Client: The target is a transposase IS200-like domain-containing protein from Candidatus Roizmanbacteria, possibly just one domain of it. Its sequence is: MPTRKDIFINCREFHIFDRTLEDHDIFNDLKIWEMFLGAVKYYSYYIKVSFSDYRRMKENDRHVIVKHEMIKANKLVDIEYHMGMPNHYHFILKQLQDNGVIHCMSRALNSITRYYNRRHKRKGPIFLPQFRSVAILSAEQLVRTSGYIHLNPWKSGLVSSLQGLINYPTSSLGIYVGVKGSTWLRTEPVMRHFHYSGIEYKKYLIGKGISE

The starting design is a 76-residue minibinder: MSKFEEVFELYRKLKRGEISRREFYRLLRENFGKDIYELMDYFVDADDPEIRDEYDEQAKEEFGPLYEEYRRFRRR

How does it sit on the target?

Consultant: The prediction cannot place it with confidence. Every structure and binding effect we discuss is computed, and none is measured.

Client: The first trial makes two replacements in the binder, R29N and I51Y. How do they fare?

Consultant: The pair is predicted to weaken binding. Position 29 is in the second helix and 51 in a loop, but neither design has a reliable pose, so contacts offer no explanation. The starting design remains the current lead.

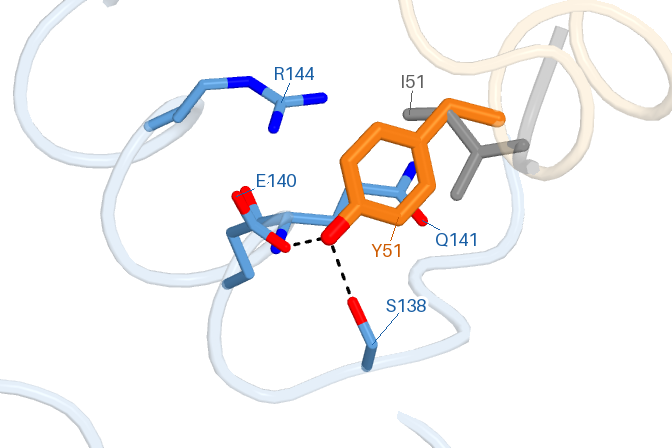
I51Y near target Gln141 and Arg144, with the old binder laid onto the new pose; old side chains are gray, new ones orange and target residues blue. Dashes in these pictures mark polar contacts in a single prediction; the text goes by what most predictions agree on, which may be fewer bonds.

Client: What about R21D with R22N?

Consultant: Together they are strongly favored by the calculation and become the current lead. A confident pose emerges: in the binder's second helix, Asp21 forms a salt bridge with target Arg19, while Asn22 rests against target Asp23 and hydrogen bonds to Asp25 and Asn87. Removing positive charge near Arg19 plausibly helps, though neither replacement can be credited alone.

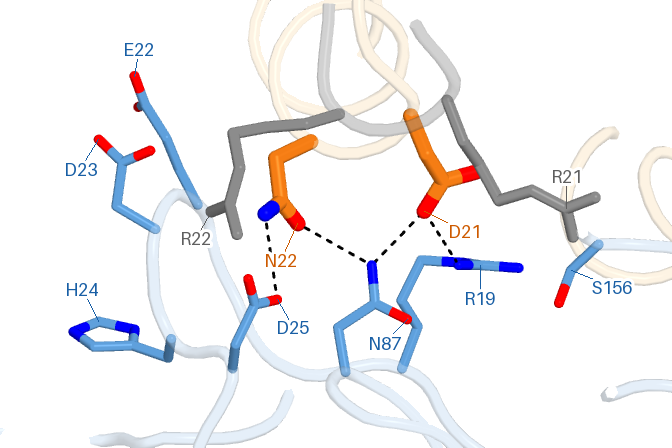
R21D and R22N with target Arg19, Asp23, Asp25 and Asn87.

Client: And D45E, in the third helix?

Consultant: It is predicted to strengthen binding greatly, and is carried forward. Asp45 has a salt bridge to target Arg19, a hydrogen bond to His88 and a backbone hydrogen bond to Tyr148. Glu45 instead lies against target His15 and Phe17. Binder Glu38, Asp41 and Asp48 also gain packing on target Arg132, Phe17 and Tyr148, respectively. The charge is unchanged, so the extra methylene probably lets this stretch seat better.

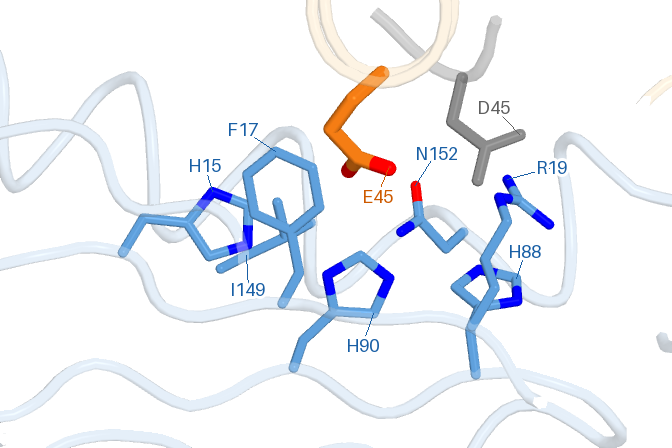
D45E among target His15, Phe17, Arg19 and His88.

Client: What does E54A do in the fourth helix?

Consultant: The calculation is essentially indifferent, so the current lead stays. Glu54 packs against target Gln141 and pairs with Arg144, whereas alanine only grazes Val134 and Gln141. That salt bridge appears dispensable here.

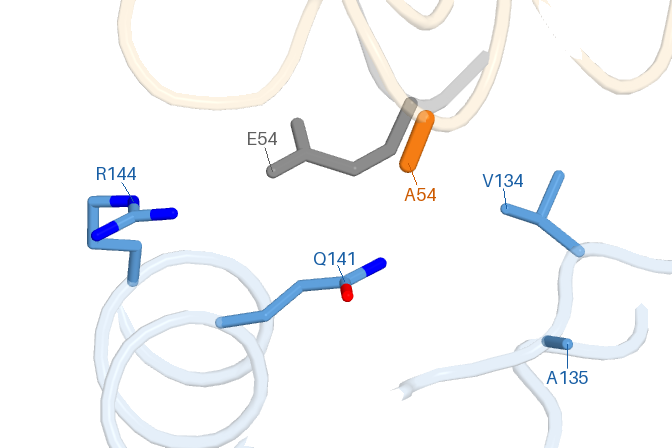
E54A beside target Val134, Gln141 and Arg144.

Client: How about Y37L, in the third helix?

Consultant: Predicted binding hardly moves, and Tyr37 is kept. Either side chain leans on target Leu128, which suggests leucine supplies enough nonpolar surface in this pose. Binder Glu38 loses its salt bridge with target Arg132 at no evident cost.

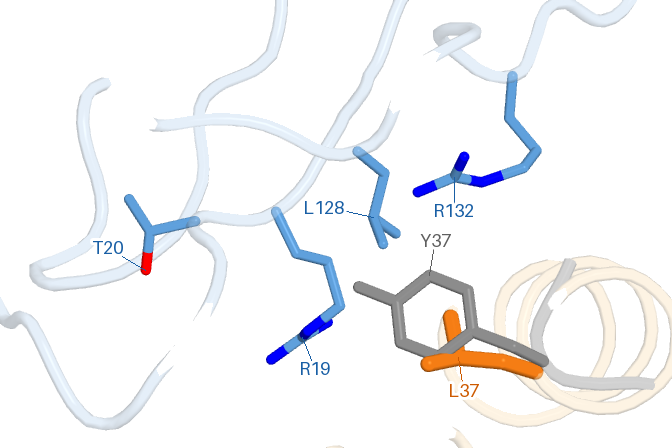
Y37L near target Arg19, Leu128 and Arg132.

Client: What happens with D48Y?

Consultant: It is computed to be highly unfavorable and is dropped. Asp48, in the loop after the third helix, packs against target Tyr148; with tyrosine there, the binder has no dependable pose. The ring may be too bulky, or the lost charge may matter.

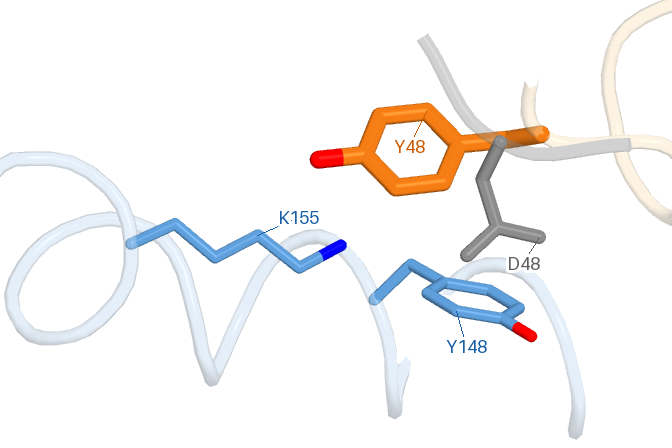
D48Y near target Tyr148 and Lys155, with the variant laid onto the earlier design's pose.

Client: And E54R?

Consultant: This is computed to be about neutral, leaving the current lead in place. Arginine gives up the salt bridge to target Arg144 but lies along Val134, Leu137 and Gln141, while binder Arg29 gains a hydrogen bond to the backbone of target Leu21. Position 54 seems to tolerate even a charge reversal.

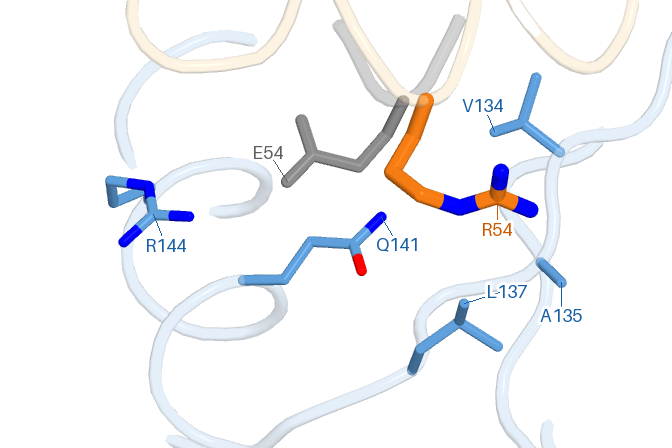
E54R with target Val134, Leu137, Gln141 and Arg144.

Client: What about E50K, in the loop before that helix?

Consultant: The calculation strongly disfavors it, so Glu50 stays. The glutamate makes a backbone hydrogen bond to target Arg144, while lysine presses a positive side chain against that arginine, making repulsion a likely cause. Binder Asp41 and Glu45 also come away from target Phe17, and Glu45 from His15. New hydrogen bonds from Glu45 and Arg29 evidently do not compensate.

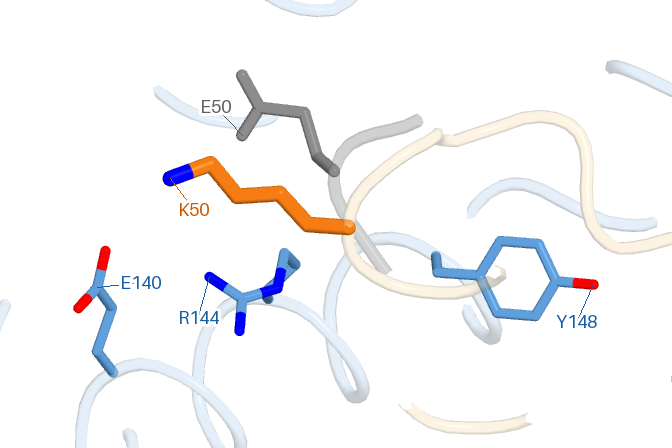
E50K near target Glu140, Arg144 and Tyr148.

Client: How does A46G fare, in the third helix?

Consultant: It is predicted to strengthen binding and joins the current lead. Neither alanine nor glycine touches the target steadily, so the effect looks indirect. Binder Glu45 trades packing on target His15 for a salt bridge with Arg19, Arg26 pairs with target Asp23, and Arg29 hydrogen bonds to the backbone of target Leu21. Glycine's flexibility may let the end of the helix adjust.

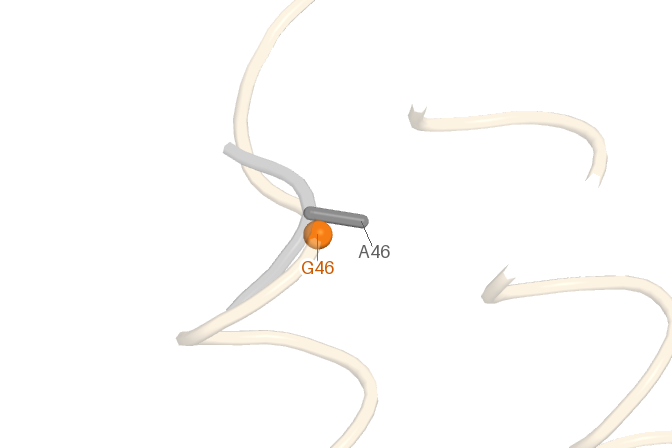
A46G, with no target residue close enough to be drawn.

Client: And R75D, near the binder's C-terminus?

Consultant: No real change is predicted, and it is not kept. Neither residue has a lasting target contact. Binder Glu45 loses its backbone hydrogen bond to target Tyr148, apparently harmlessly.

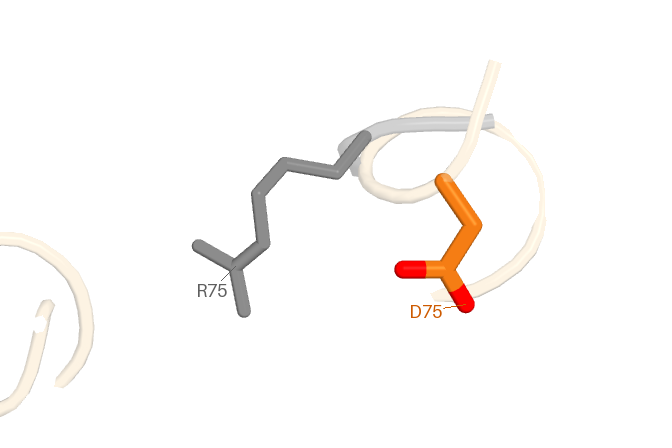
R75D, with no target residue near enough to show.

Client: What does Y37L do on the current lead?

Consultant: Here it is predicted to weaken binding severely, so tyrosine stays. Tyr37 now packs against target Arg19, and the leucine variant cannot be placed confidently. An aromatic ring suits an arginine neighbor in a way leucine does not, which may explain the difference from the earlier trial, where the partner is Leu128. A tolerated replacement can become costly once contacts shift.

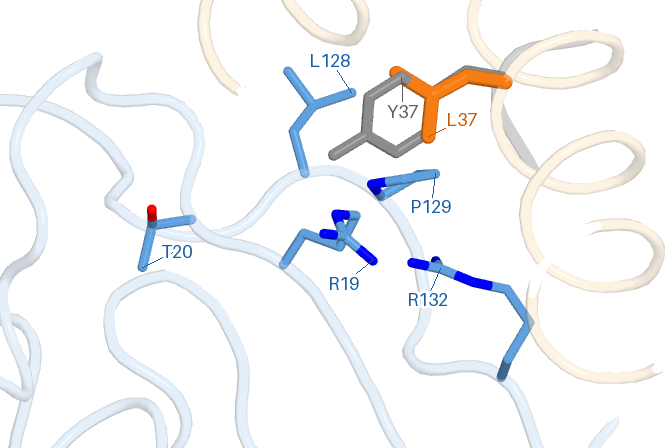
Y37L near target Arg19 and Leu128, with the variant laid onto the earlier design's pose.

Client: What about going back with E45D?

Consultant: That is heavily disfavored by the calculation, and Glu45 remains. In the current lead it packs on target Phe17 and His90, pairs with Arg19 and hydrogen bonds to His88. Aspartate keeps only the Phe17 packing and the backbone hydrogen bond to Tyr148. Both comparisons at this position suggest that the longer acid fits better, though its exact partners vary.

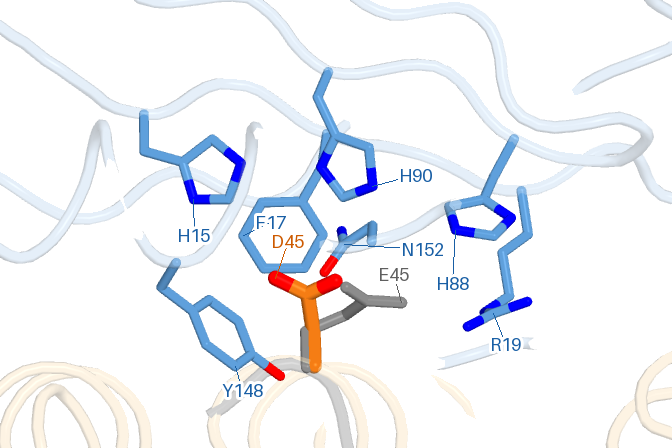
E45D among target Phe17, Arg19, His88, His90 and Tyr148.

Client: How about E61R, in the fourth helix?

Consultant: Computed binding stays about level, and the current lead stands. Glu61 only brushes target Met1, and arginine finds no steady partner. Binder Gln58 gains a hydrogen bond to target Asp6, but Glu62 comes near that same acid, so the effects may cancel.

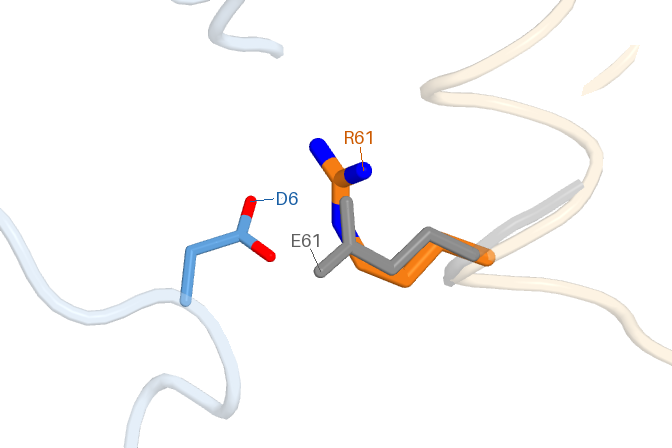
E61R with target Asp6.

Client: And E61S?

Consultant: It too is neutral in the calculation and is set aside. Serine loses the faint contact with target Met1 and adds none, so position 61 seems peripheral.

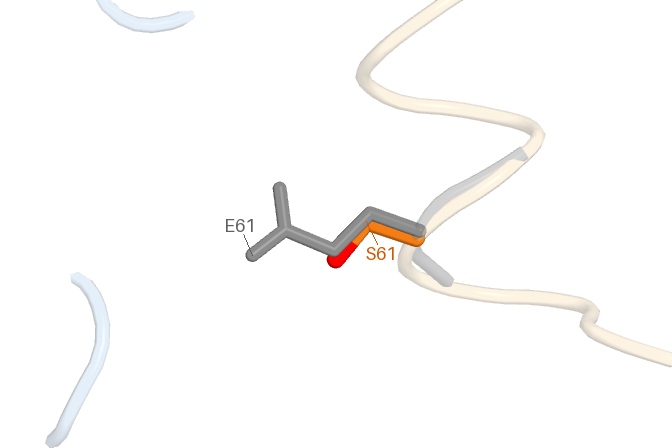
E61S, with no target residue close enough to appear.

Client: What does K34T do, early in the third helix?

Consultant: It makes little predicted difference, and Lys34 is retained. Lysine has no steady contact, and threonine just skims target Leu128. The salt bridge from binder Arg26 to target Asp23 and the backbone hydrogen bond from Glu45 to target Tyr148 both disappear, suggesting neither is essential.

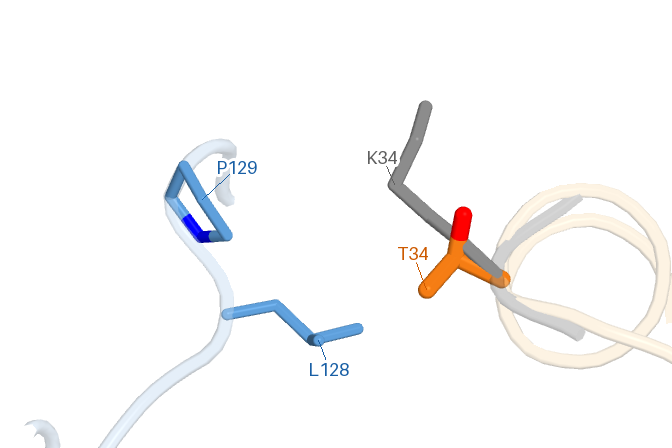
K34T beside target Leu128 and Pro129.

Client: And K34D together with E54A?

Consultant: The combination is computed to be very unfavorable and is discarded. Beforehand, Lys34 has no steady partner and Glu54 contacts target Gln141 and Arg144; afterward, no pose is trustworthy. E54A alone is neutral on an earlier lead, which casts suspicion on Asp34, but the background differs and the contacts do not settle it.

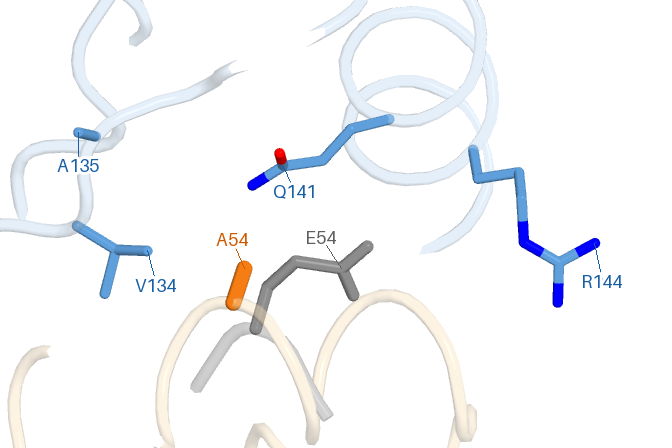
E54A near target Val134, Gln141 and Arg144.

Client: What about E38F, in the third helix?

Consultant: A large weakening of binding is predicted, so Glu38 stays. It lies against target Arg132, and with phenylalanine the binder loses its confident placement. A flexible acid presumably suits this positive patch better than a bulky, uncharged ring.

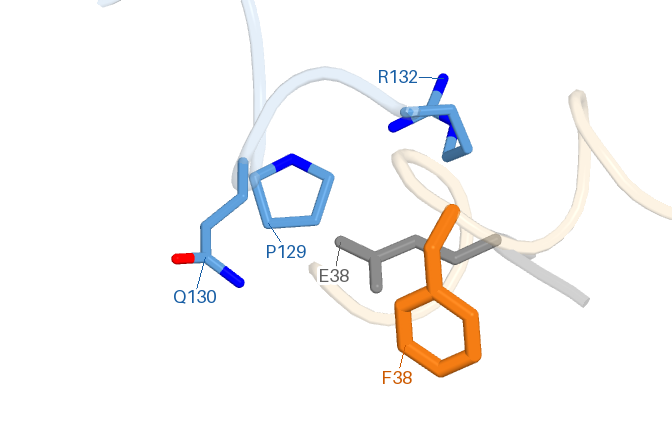
E38F near target Gln130 and Arg132, with the variant laid onto the earlier design's pose.

Client: How do D41S and E54K fare together?

Consultant: They are disfavored by the calculation and are not adopted. Asp41, in the third helix, packs on target Phe17 and bridges Arg19 and Arg132, despite lying near Asp18; serine retains only packing on Arg132. Lys54 still touches target Gln141 but loses the Arg144 salt bridge. Binder Glu45 also loses its bonds to target Arg19 and His88, despite some new contacts elsewhere. Since E54R is tolerated on an earlier lead, D41S is the likelier cause, though it is not isolated.

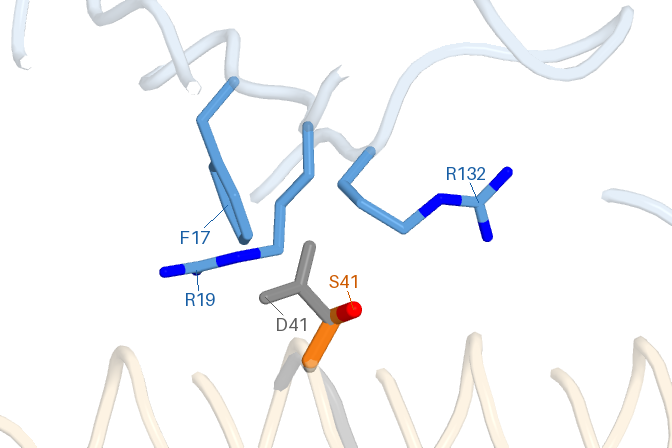
D41S with target Phe17, Arg19 and Arg132.

Client: Which design is best overall?

Consultant: The one carrying R21D, R22N, D45E and A46G, which has a confident interface and is predicted to bind far better than the start. Its sequence is: MSKFEEVFELYRKLKRGEISDNEFYRLLRENFGKDIYELMDYFVEGDDPEIRDEYDEQAKEEFGPLYEEYRRFRRR

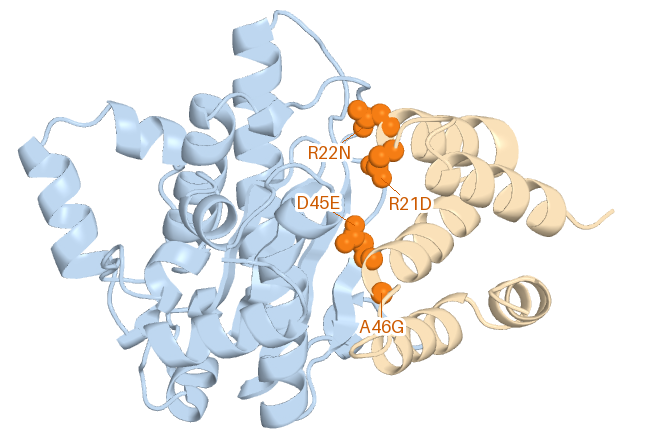
The final complex, with the target pale blue, the binder pale orange and side chains that differ from the start as orange spheres.

Client: So what does this target want from a binder?

Consultant: The predictions favor acids and aromatic rings around target Arg19, Phe17 and Arg132. Binder Asp21, Asp41 and Glu45 pair with Arg19, while Tyr25 and Tyr37 pack against it. Glu38 and Asp41 meet Arg132. Tyr42 and Tyr55 cover Phe17 and Val134, though no trial varies them. Position 45 is best as glutamate, with glycine beside it at 46.

On one flank, the models favor polar Asn22 alongside Asp21, hydrogen bonding to target Asp25 and Asn87. On the other, they favor an acidic loop, with Asp48 meeting target Tyr148 and Lys155, and Glu50 meeting Arg144 and Lys208.

Positions 54, 61 and 75 tolerate the single replacements tried. The predictions argue against bulky rings at 38 and 48, lysine at 50, aspartate at 45, leucine at 37 once that position faces Arg19, and, less certainly, aspartate at 34 or loss of the acid at 41.